# Reshaping a minibinder against YafY

The target is YafY, a putative DNA-binding transcriptional regulator from Paenibacillaceae, and the sequence used here may be one domain of it. The binding site centres on the edge of a β-strand, flanked by an N-terminal helix and by loops carrying both aromatic and charged side chains.

Target sequence: MGSIREAMLEGKKLRFTYHKRVAGSDGNRVTVRTVSPFGLAHDEQNGWLLVAFCDLREDIRHFRVSRISDLTVTDDTFQTPDNFNLQSYRPKDTRSIWVCALFNPEITDKVEEANNYYMETAESKEDGYHVTFRVRQPEELLSWILGWGADVVVTEPESFKNRVREEIEKMKERY

Starting binder, 66 residues: MRTFRLEFPFRDRERGLRAAEELAEEFLRGLLPSEEAKKYGEGPVEYIFLYPNGNTLVLEVDFKSQ

Computed backbone of the complex, before any changes:
Amino acid sequence: MGSIREAMLEGKKLRFTYHKRVAGSDGNRVTVRTVSPFGLAHDEQNGWLLVAFCDLREDIRHFRVSRISDLTVTDDTFQTPDNFNLQSYRPKDTRSIWVCALFNPEITDKVEEANNYYMETAESKEDGYHVTFRVRQPEELLSWILGWGADVVVTEPESFKNRVREEIEKMKERY
Amino acid sequence: MRTFRLEFPFRDRERGLRAAEELAEEFLRGLLPSEEAKKYGEGPVEYIFLYPNGNTLVLEVDFKSQ
């Protein structure tokens, strides 16, 4: 982050090794990039992203900061375009999968206070606190759901309910 | 939908950027200033942007609509 800050503030290009993840088994795709850093963006799904013009691709790209290594600030300078708007390059919201869960009524206030990023709707009923979540993949909720223990049950989708059940069985086998 | 925006002058660039990053971390932890934060929304943070603008560093925080 320190070298990225310097380059952004001084209008200097960065050079770094970028570690791409390719779908499937090969996470070893590694490339060297020279970029003009325009700014940093953060969202819950991706974490910190460097928004920069990539010389190799001749286009503006997002680079996950966690996948950058061997970063140096070069002596090459750049100018941000006059009409540049960093907010136009925010990551696209691709959360399209819905998860529903029922929390025991006794913990409603705690669940509300937790204010989980993925929560979309919530409603208190006689049988408890009904919450819907919107995610890219249900695995994003697994640890958080398990943290509530027996105070929550996933009601939809059935596949995620089964995934939670599988994890609980693995946990049970260890005790 | 609601955006908190704060600009930091470049007089001490490292101090200014460090302050902006620390404030961004507070927003990510949900440690918002009480009354001022309520004006911008009650949802979790959706996006944070950090970028230079002339002689300032800009922090923008977009809150998820509720």

All structures and outcomes here are computed predictions, and none comes from an experiment.

In the starting model, the binder's second strand pairs with the target's strand through backbone hydrogen bonds, from binder Ile48 to target His42 and from binder Leu50 to target Leu40. Binder Tyr47, Phe49 and Tyr51 rest against the region around target Leu86 and Arg90, while the binder's first helix covers target Arg5, Leu9 and Trp48. Every change below is made in the binder, and each variant is built from and compared with the best design so far.

## Tyrosine 47 to alanine, phenylalanine 49 to aspartate

This variant is expected to be a weaker binder. Binder Tyr47 lies against target Asp43, Arg90 and Pro91, whereas alanine hardly reaches the target. Binder Asp49 keeps target Leu86 and forms a salt bridge with Arg90, but gives up Ala41 and Gln87, and binder Asp62 loses its own bridge to that arginine. The new charge pair probably cannot repay the lost packing.

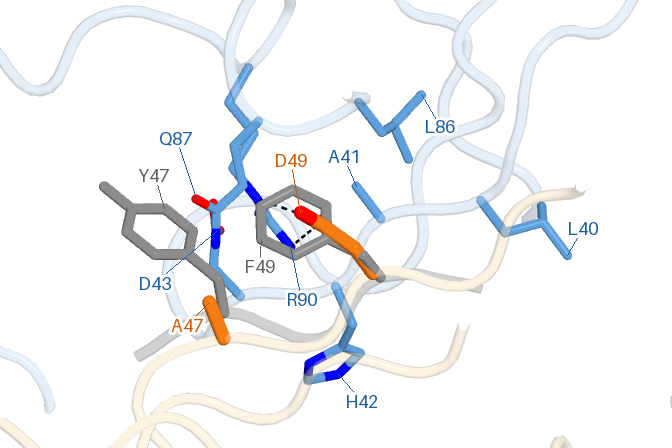
Binder tyrosine 47 to alanine and phenylalanine 49 to aspartate, with old side chains gray, new ones orange, and target residues including Ala41, Leu86 and Arg90 blue. Dashes in these pictures mark polar contacts in a single prediction; a bond that most other predictions lack is treated as absent in the text.

## Glutamate 21 to glutamine, glutamate 46 to serine, leucine 50 to phenylalanine

Predicted affinity falls. Binder Gln21 trades a salt bridge with target Arg5 for a hydrogen bond, and binder Ser46 removes a like charge near target Asp93 but makes little contact. Binder Phe50 keeps leucine's partners, yet binder Ala24 and Ile48 come away from target Trp48. Either the lost charge pair or crowding by the ring could be responsible.

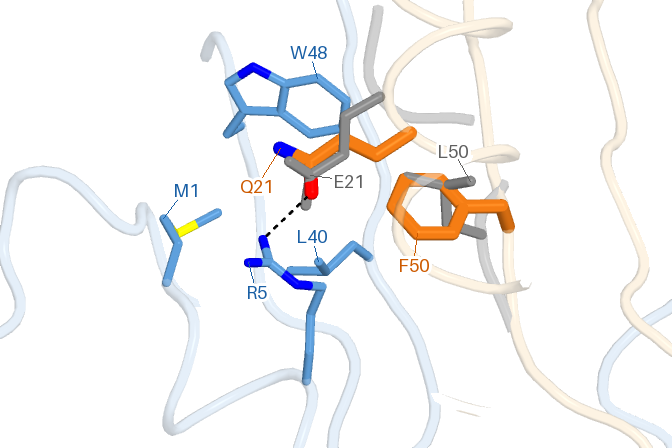
Binder leucine 50 to phenylalanine and glutamate 21 to glutamine, with target Arg5, Leu40 and Trp48.

## Arginine 18 to lysine, tyrosine 47 to arginine, lysine 64 to glutamate

Predicted affinity drops sharply, and the binder can no longer be placed reliably, so only the old contacts offer clues. Binder Arg18 has no steady partner. Binder Arg47 would bring positive charge beside target Arg90, and binder Glu64 would face target Glu120, the lysine's former salt-bridge partner. Repulsion is plausible at both places.

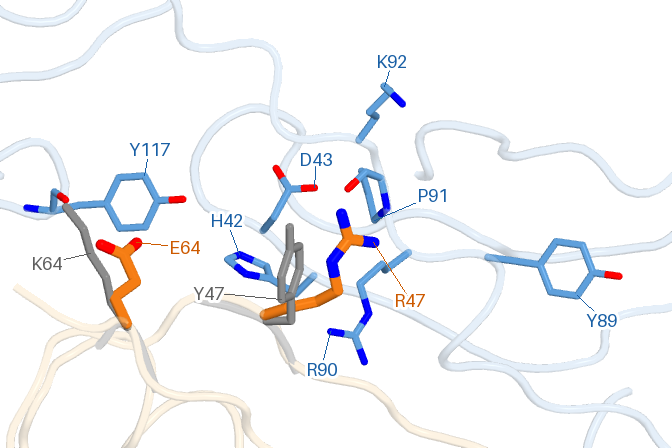
Binder tyrosine 47 to arginine and lysine 64 to glutamate, laid onto the earlier design's pose beside target Asp43, Arg90 and Tyr117.

## Arginine 13 to lysine, glutamate 14 to lysine, glycine 43 to alanine

Expected binding is about the same. Binder Lys13 loses arginine's contacts with target Leu9 and Glu10, which suggests that they contribute little. Binder position 14 still has no steady partner, and Ala43 in the binder's loop only grazes target Asn115, as glycine does.

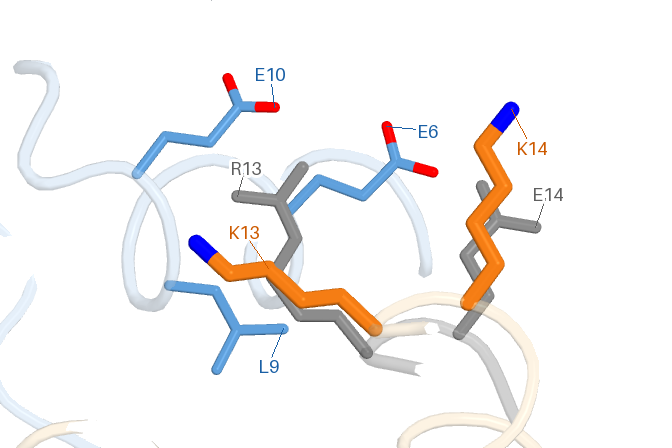
Binder arginine 13 to lysine and glutamate 14 to lysine, with target Glu6, Leu9 and Glu10.

## Leucine 17 to phenylalanine, proline 52 to alanine

Predicted affinity holds level. On the binder's helix, Phe17 adds target Met8 and Leu40 to leucine's partners, while binder Ala52 loosens proline's hold on Met8. A gain and a loss may cancel, or neither may matter much.

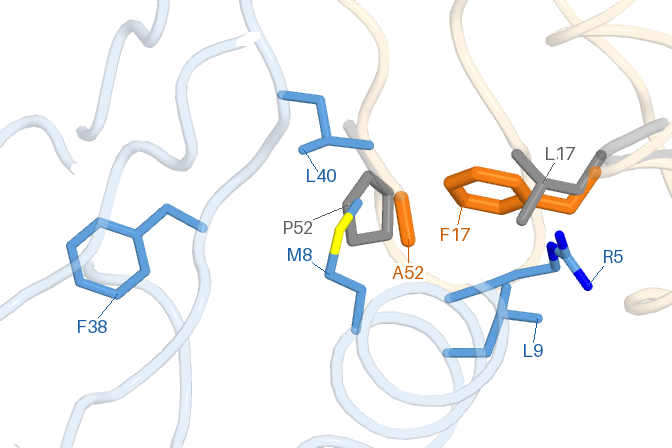
Binder leucine 17 to phenylalanine and proline 52 to alanine, with target Arg5, Met8, Leu9 and Leu40.

## Arginine 13 to lysine, glutamate 21 to alanine, leucine 50 to methionine

The variant is expected to bind about as well as the starting design. Binder Ala21 loses the salt bridge to target Arg5, but binder Met50 now leans on that arginine and keeps the strand pairing. Binder Lys13 pairs with target Glu6 and Glu10. The bridge to target Arg5 therefore seems replaceable.

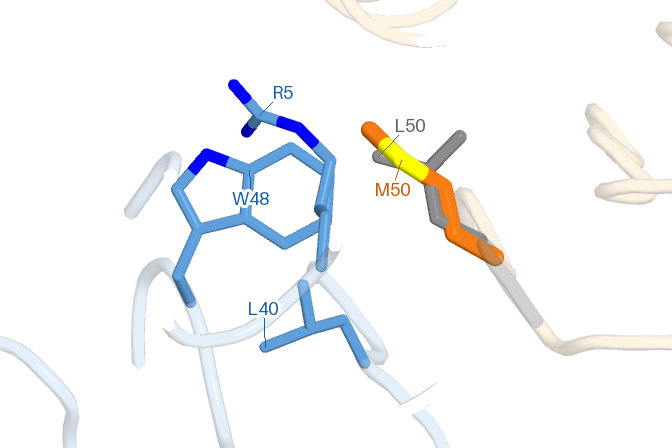
Binder leucine 50 to methionine, with target Arg5, Leu40 and Trp48.

## Glutamate 42 to phenylalanine, phenylalanine 49 to tyrosine, glutamate 60 to serine

Predicted affinity rises, and all three changes are carried forward in the new best design so far. Binder Tyr49 keeps a ring against target Ala41, Leu86 and Gln87 and adds a hydrogen bond to Arg90. Binder Ser60, on the third strand, preserves a hydrogen bond to target Gln87, while binder Phe42 has no steady contact. Nearby, binder Tyr51 settles against target Phe84 and Asn85. Tyrosine seems well suited to this partly polar surface, although no single change can be given the credit.

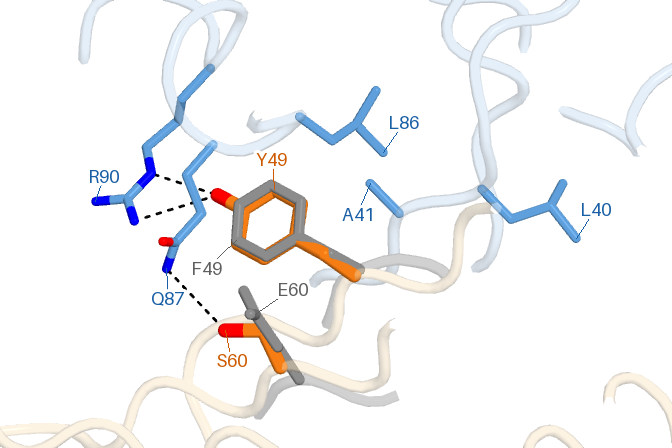
Binder phenylalanine 49 to tyrosine and glutamate 60 to serine, with target Ala41, Leu86, Gln87 and Arg90.

## Alanine 24 to valine, tyrosine 49 to glutamate, tyrosine 51 to histidine

Weaker binding is predicted. Binder Val24 still meets target Trp48, but binder Glu49 loses target Ala41 and the hydrogen bond to Arg90. Binder His51 keeps target Leu86 while losing Phe84 and Asn85. The smaller, more polar side chains on the strand probably cover this patch less well.

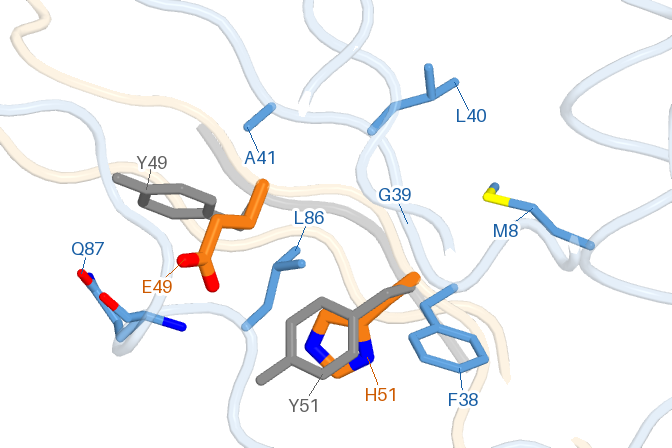
Binder tyrosine 49 to glutamate and tyrosine 51 to histidine, with target Ala41, Leu86 and Gln87.

## Glutamate 14 to tryptophan, asparagine 53 to leucine

Predicted affinity is essentially unchanged. Binder Trp14 spreads over target Arg5, Glu6 and Leu9, a surface that glutamate scarcely reaches. Binder Leu53 replaces a hydrogen bond to the backbone of target Phe84 with packing, and binder Ala24 loses target Trp48. Covering more of the target's helix brings no net benefit in this combination.

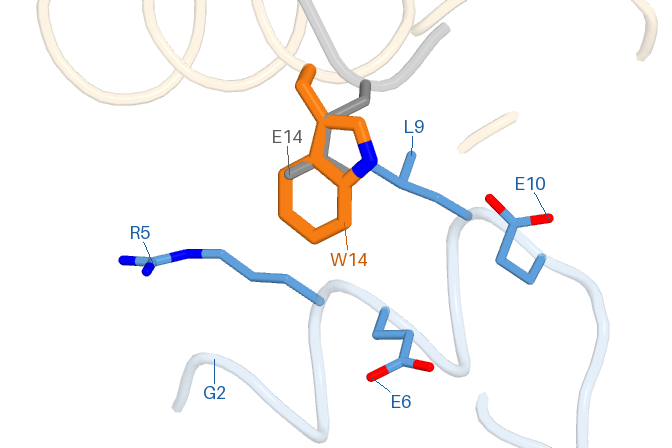
Binder glutamate 14 to tryptophan, with target Arg5, Glu6 and Leu9.

## Arginine 13 to tryptophan, isoleucine 48 to phenylalanine, lysine 64 to tyrosine

This variant is expected to be a much weaker binder, and its position on the target is uncertain. In the best design so far, binder Ile48 pairs with target His42, while binder Lys64 forms a salt bridge with target Glu44 and a hydrogen bond to the backbone of Tyr117. Tyrosine cannot supply that charge, and phenylalanine might disturb the strand pairing, but there are no reliable new contacts to test either idea.

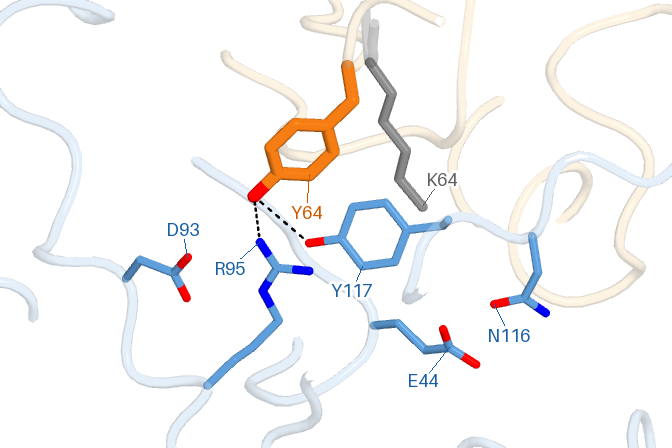
Binder lysine 64 to tyrosine, with target Glu44, Arg95 and Tyr117.

## Alanine 24 to isoleucine, tyrosine 47 to isoleucine

A stronger binder is expected, and both changes join the best design so far. Binder Ile47 keeps target Asp43 and Arg90 and adds Ala41 and Pro91, while binder Ile24 offers target Trp48 a larger nonpolar side chain. Salt bridges also form from binder Glu46 to target Arg90 and from binder Lys64 to target Glu120. Isoleucine favors β-strands and retains bulk that alanine lacks, which may explain its fit at binder position 47, though either change could drive the gain.

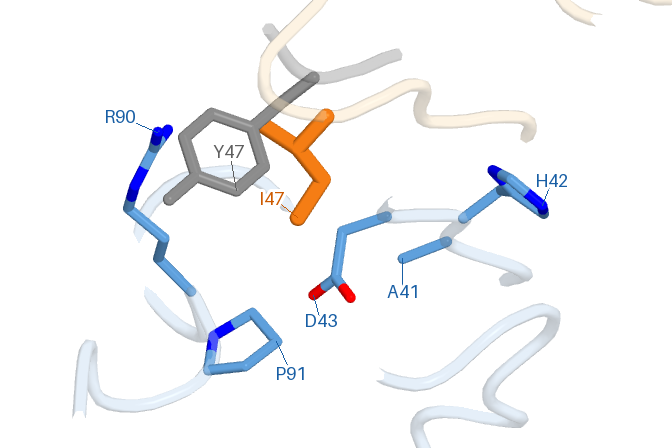
Binder tyrosine 47 to isoleucine, with target Ala41, Asp43, Arg90 and Pro91.

## Leucine 28 to isoleucine, isoleucine 48 to lysine, asparagine 53 to glutamine

Predicted affinity falls steeply, and no trustworthy model of the complex emerges. Before the changes, binder Leu28 and Ile48 both meet target His42, and binder Asn53 bonds to the backbone of target Phe84. A charged lysine may be hard to accommodate where the strands pair, but the other changes could share the blame.

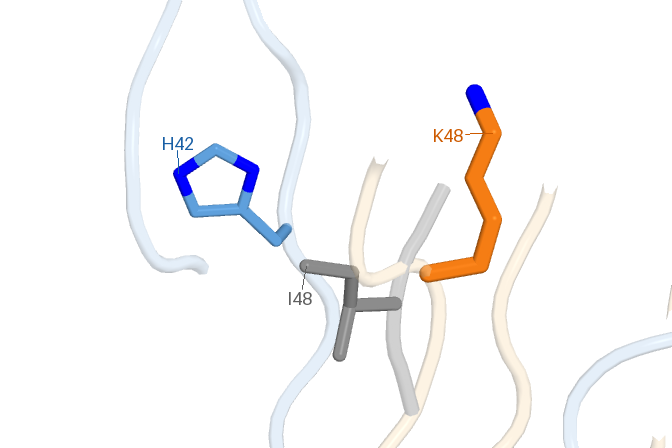
Binder isoleucine 48 to lysine, with target His42.

## Glycine 43 to arginine, glutamate 46 to tryptophan, proline 52 to tyrosine

The prediction is for far weaker binding. Binder Trp46 lies against target Arg90 and Tyr117 but forfeits glutamate's salt bridges to Arg90 and Arg95. Binder Arg43 finds no steady partner, binder Tyr52 adds target Leu9, and binder Ile47 slips off target Ala41 and Asp43. Lost charge pairing may be the cause, as may the removal of a flexible glycine just before the strand.

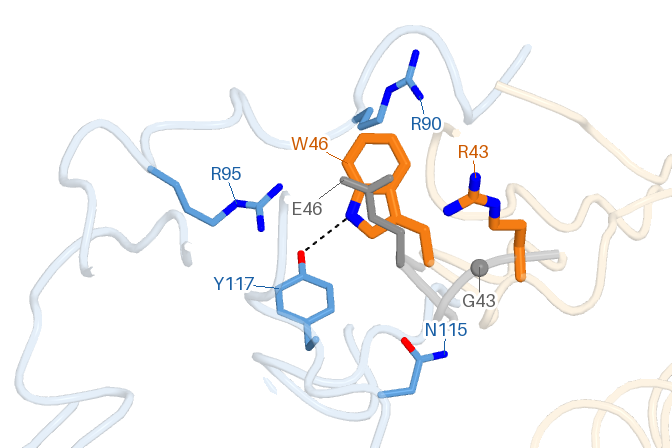
Binder glutamate 46 to tryptophan and glycine 43 to arginine, with target Arg90, Arg95, Asn115 and Tyr117.

## Alanine 19 to glutamate, glutamate 46 to aspartate

Modelled affinity hardly moves. The shorter binder Asp46 keeps the salt bridge to target Arg90, loses the one to Arg95 and gains a hydrogen bond to Tyr117. Binder position 19 has no steady contact in either form. Either acid appears adequate beside target Arg90.

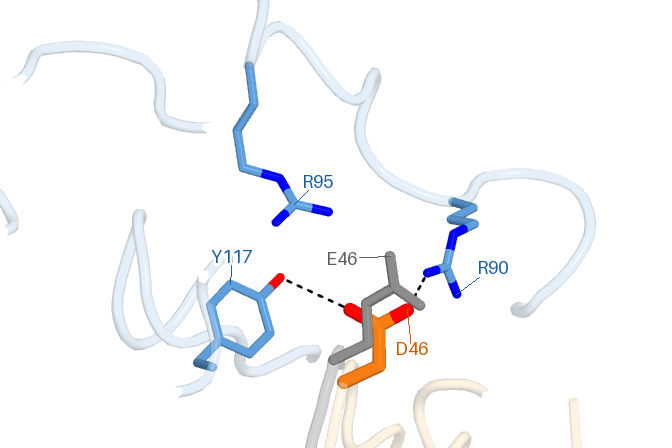
Binder glutamate 46 to aspartate, with target Arg90, Arg95 and Tyr117.

## Glutamate 14 to alanine, tyrosine 51 to phenylalanine

Binding is predicted to stay much as it is. Binder position 14 has no steady partner before or after. Binder Phe51 retains target Leu86 but loses Phe84 and Asn85, and binder Asn53 loses its hydrogen bond to target Phe84. The ring's contact with target Leu86 may thus matter more than these outlying interactions.

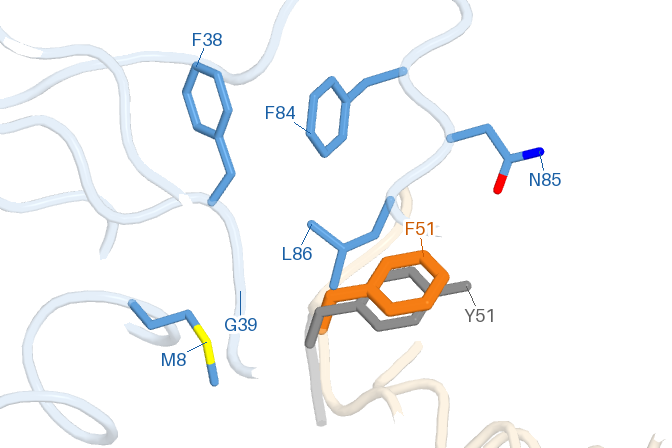
Binder tyrosine 51 to phenylalanine, with target Phe84, Asn85 and Leu86.

## Arginine 13 to proline, tyrosine 49 to phenylalanine

Predicted affinity shows a large drop, which the contacts explain poorly. Binder Phe49 keeps tyrosine's packing, and binder position 13 has no steady contact either way, although binder Glu46 loses its bridge to target Arg90 and binder Asn53 its bond to target Phe84. Since phenylalanine is accommodated in the starting design, proline is the likelier cause. It lacks a backbone amide hydrogen and may distort the binder's helix.

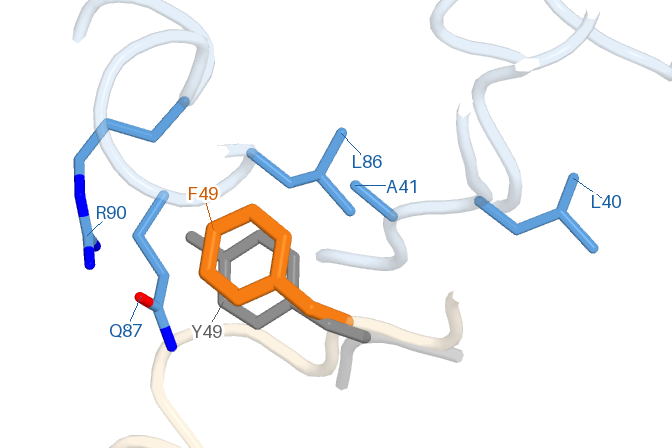
Binder tyrosine 49 to phenylalanine, with target Ala41, Leu86, Gln87 and Arg90.

## Proline 44 to threonine, tyrosine 49 to lysine

This pair is expected to make a weaker binder. In the binder's loop, Thr44 bonds to target Asn115 and touches Tyr117. Binder Lys49 hydrogen-bonds to the target backbone at Leu86, Gln87 and Tyr89 but no longer covers Ala41, and its binder neighbours Ile47 and Tyr51 each lose some packing. The new hydrogen bonds apparently cannot replace a ring at the centre of the interface.

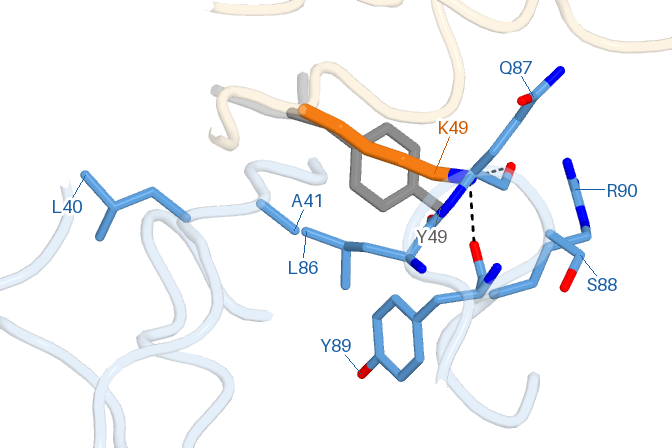
Binder tyrosine 49 to lysine, with target Ala41, Leu86, Gln87 and Tyr89.

## The resulting design

The best design overall carries alanine 24 to isoleucine, glutamate 42 to phenylalanine, tyrosine 47 to isoleucine, phenylalanine 49 to tyrosine and glutamate 60 to serine. It is predicted to bind far more strongly than the starting design, and its interface is modelled with confidence.

Final sequence: MRTFRLEFPFRDRERGLRAAEELIEEFLRGLLPSEEAKKYGFGPVEIIYLYPNGNTLVLSVDFKSQ

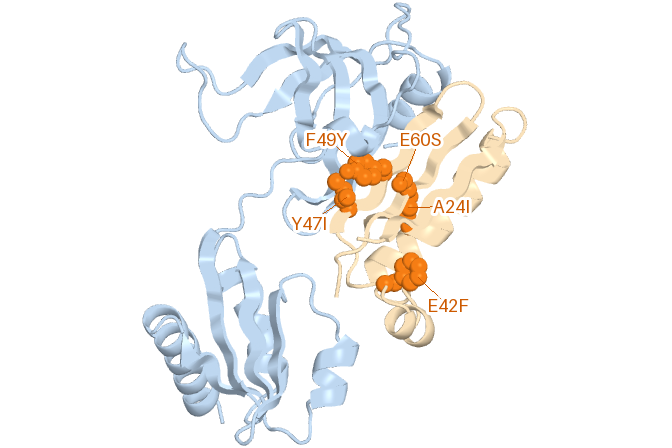
The whole final complex, with the target pale blue, the binder pale orange and the side chains that differ from the start as orange spheres.

## What this target wants from a binder

The predictions favor a binder strand whose Ile48 and Leu50 pair with target His42 and Leu40, and whose alternating side chains cover the surface around target Ala41, Leu86 and Arg90. On the binder, that means isoleucine at 47, an aromatic ring at 49, preferably tyrosine, and tyrosine or phenylalanine at 51. Around this core, the favored binder has an acid at 46 for target Arg90, lysine at 64 near target Glu120, serine at 60 for target Gln87 and isoleucine at 24 against target Trp48. Added bulk at binder positions 14 and 17 brings no clear benefit.

The predictions disfavor binders with a charge at 47, 48 or 49, alanine at 47, a bulky ring at 46 or 48, glutamate or tyrosine at 64, or proline at 13. Because every variant combines changes, each of these preferences is an inference about a residue tested alongside others.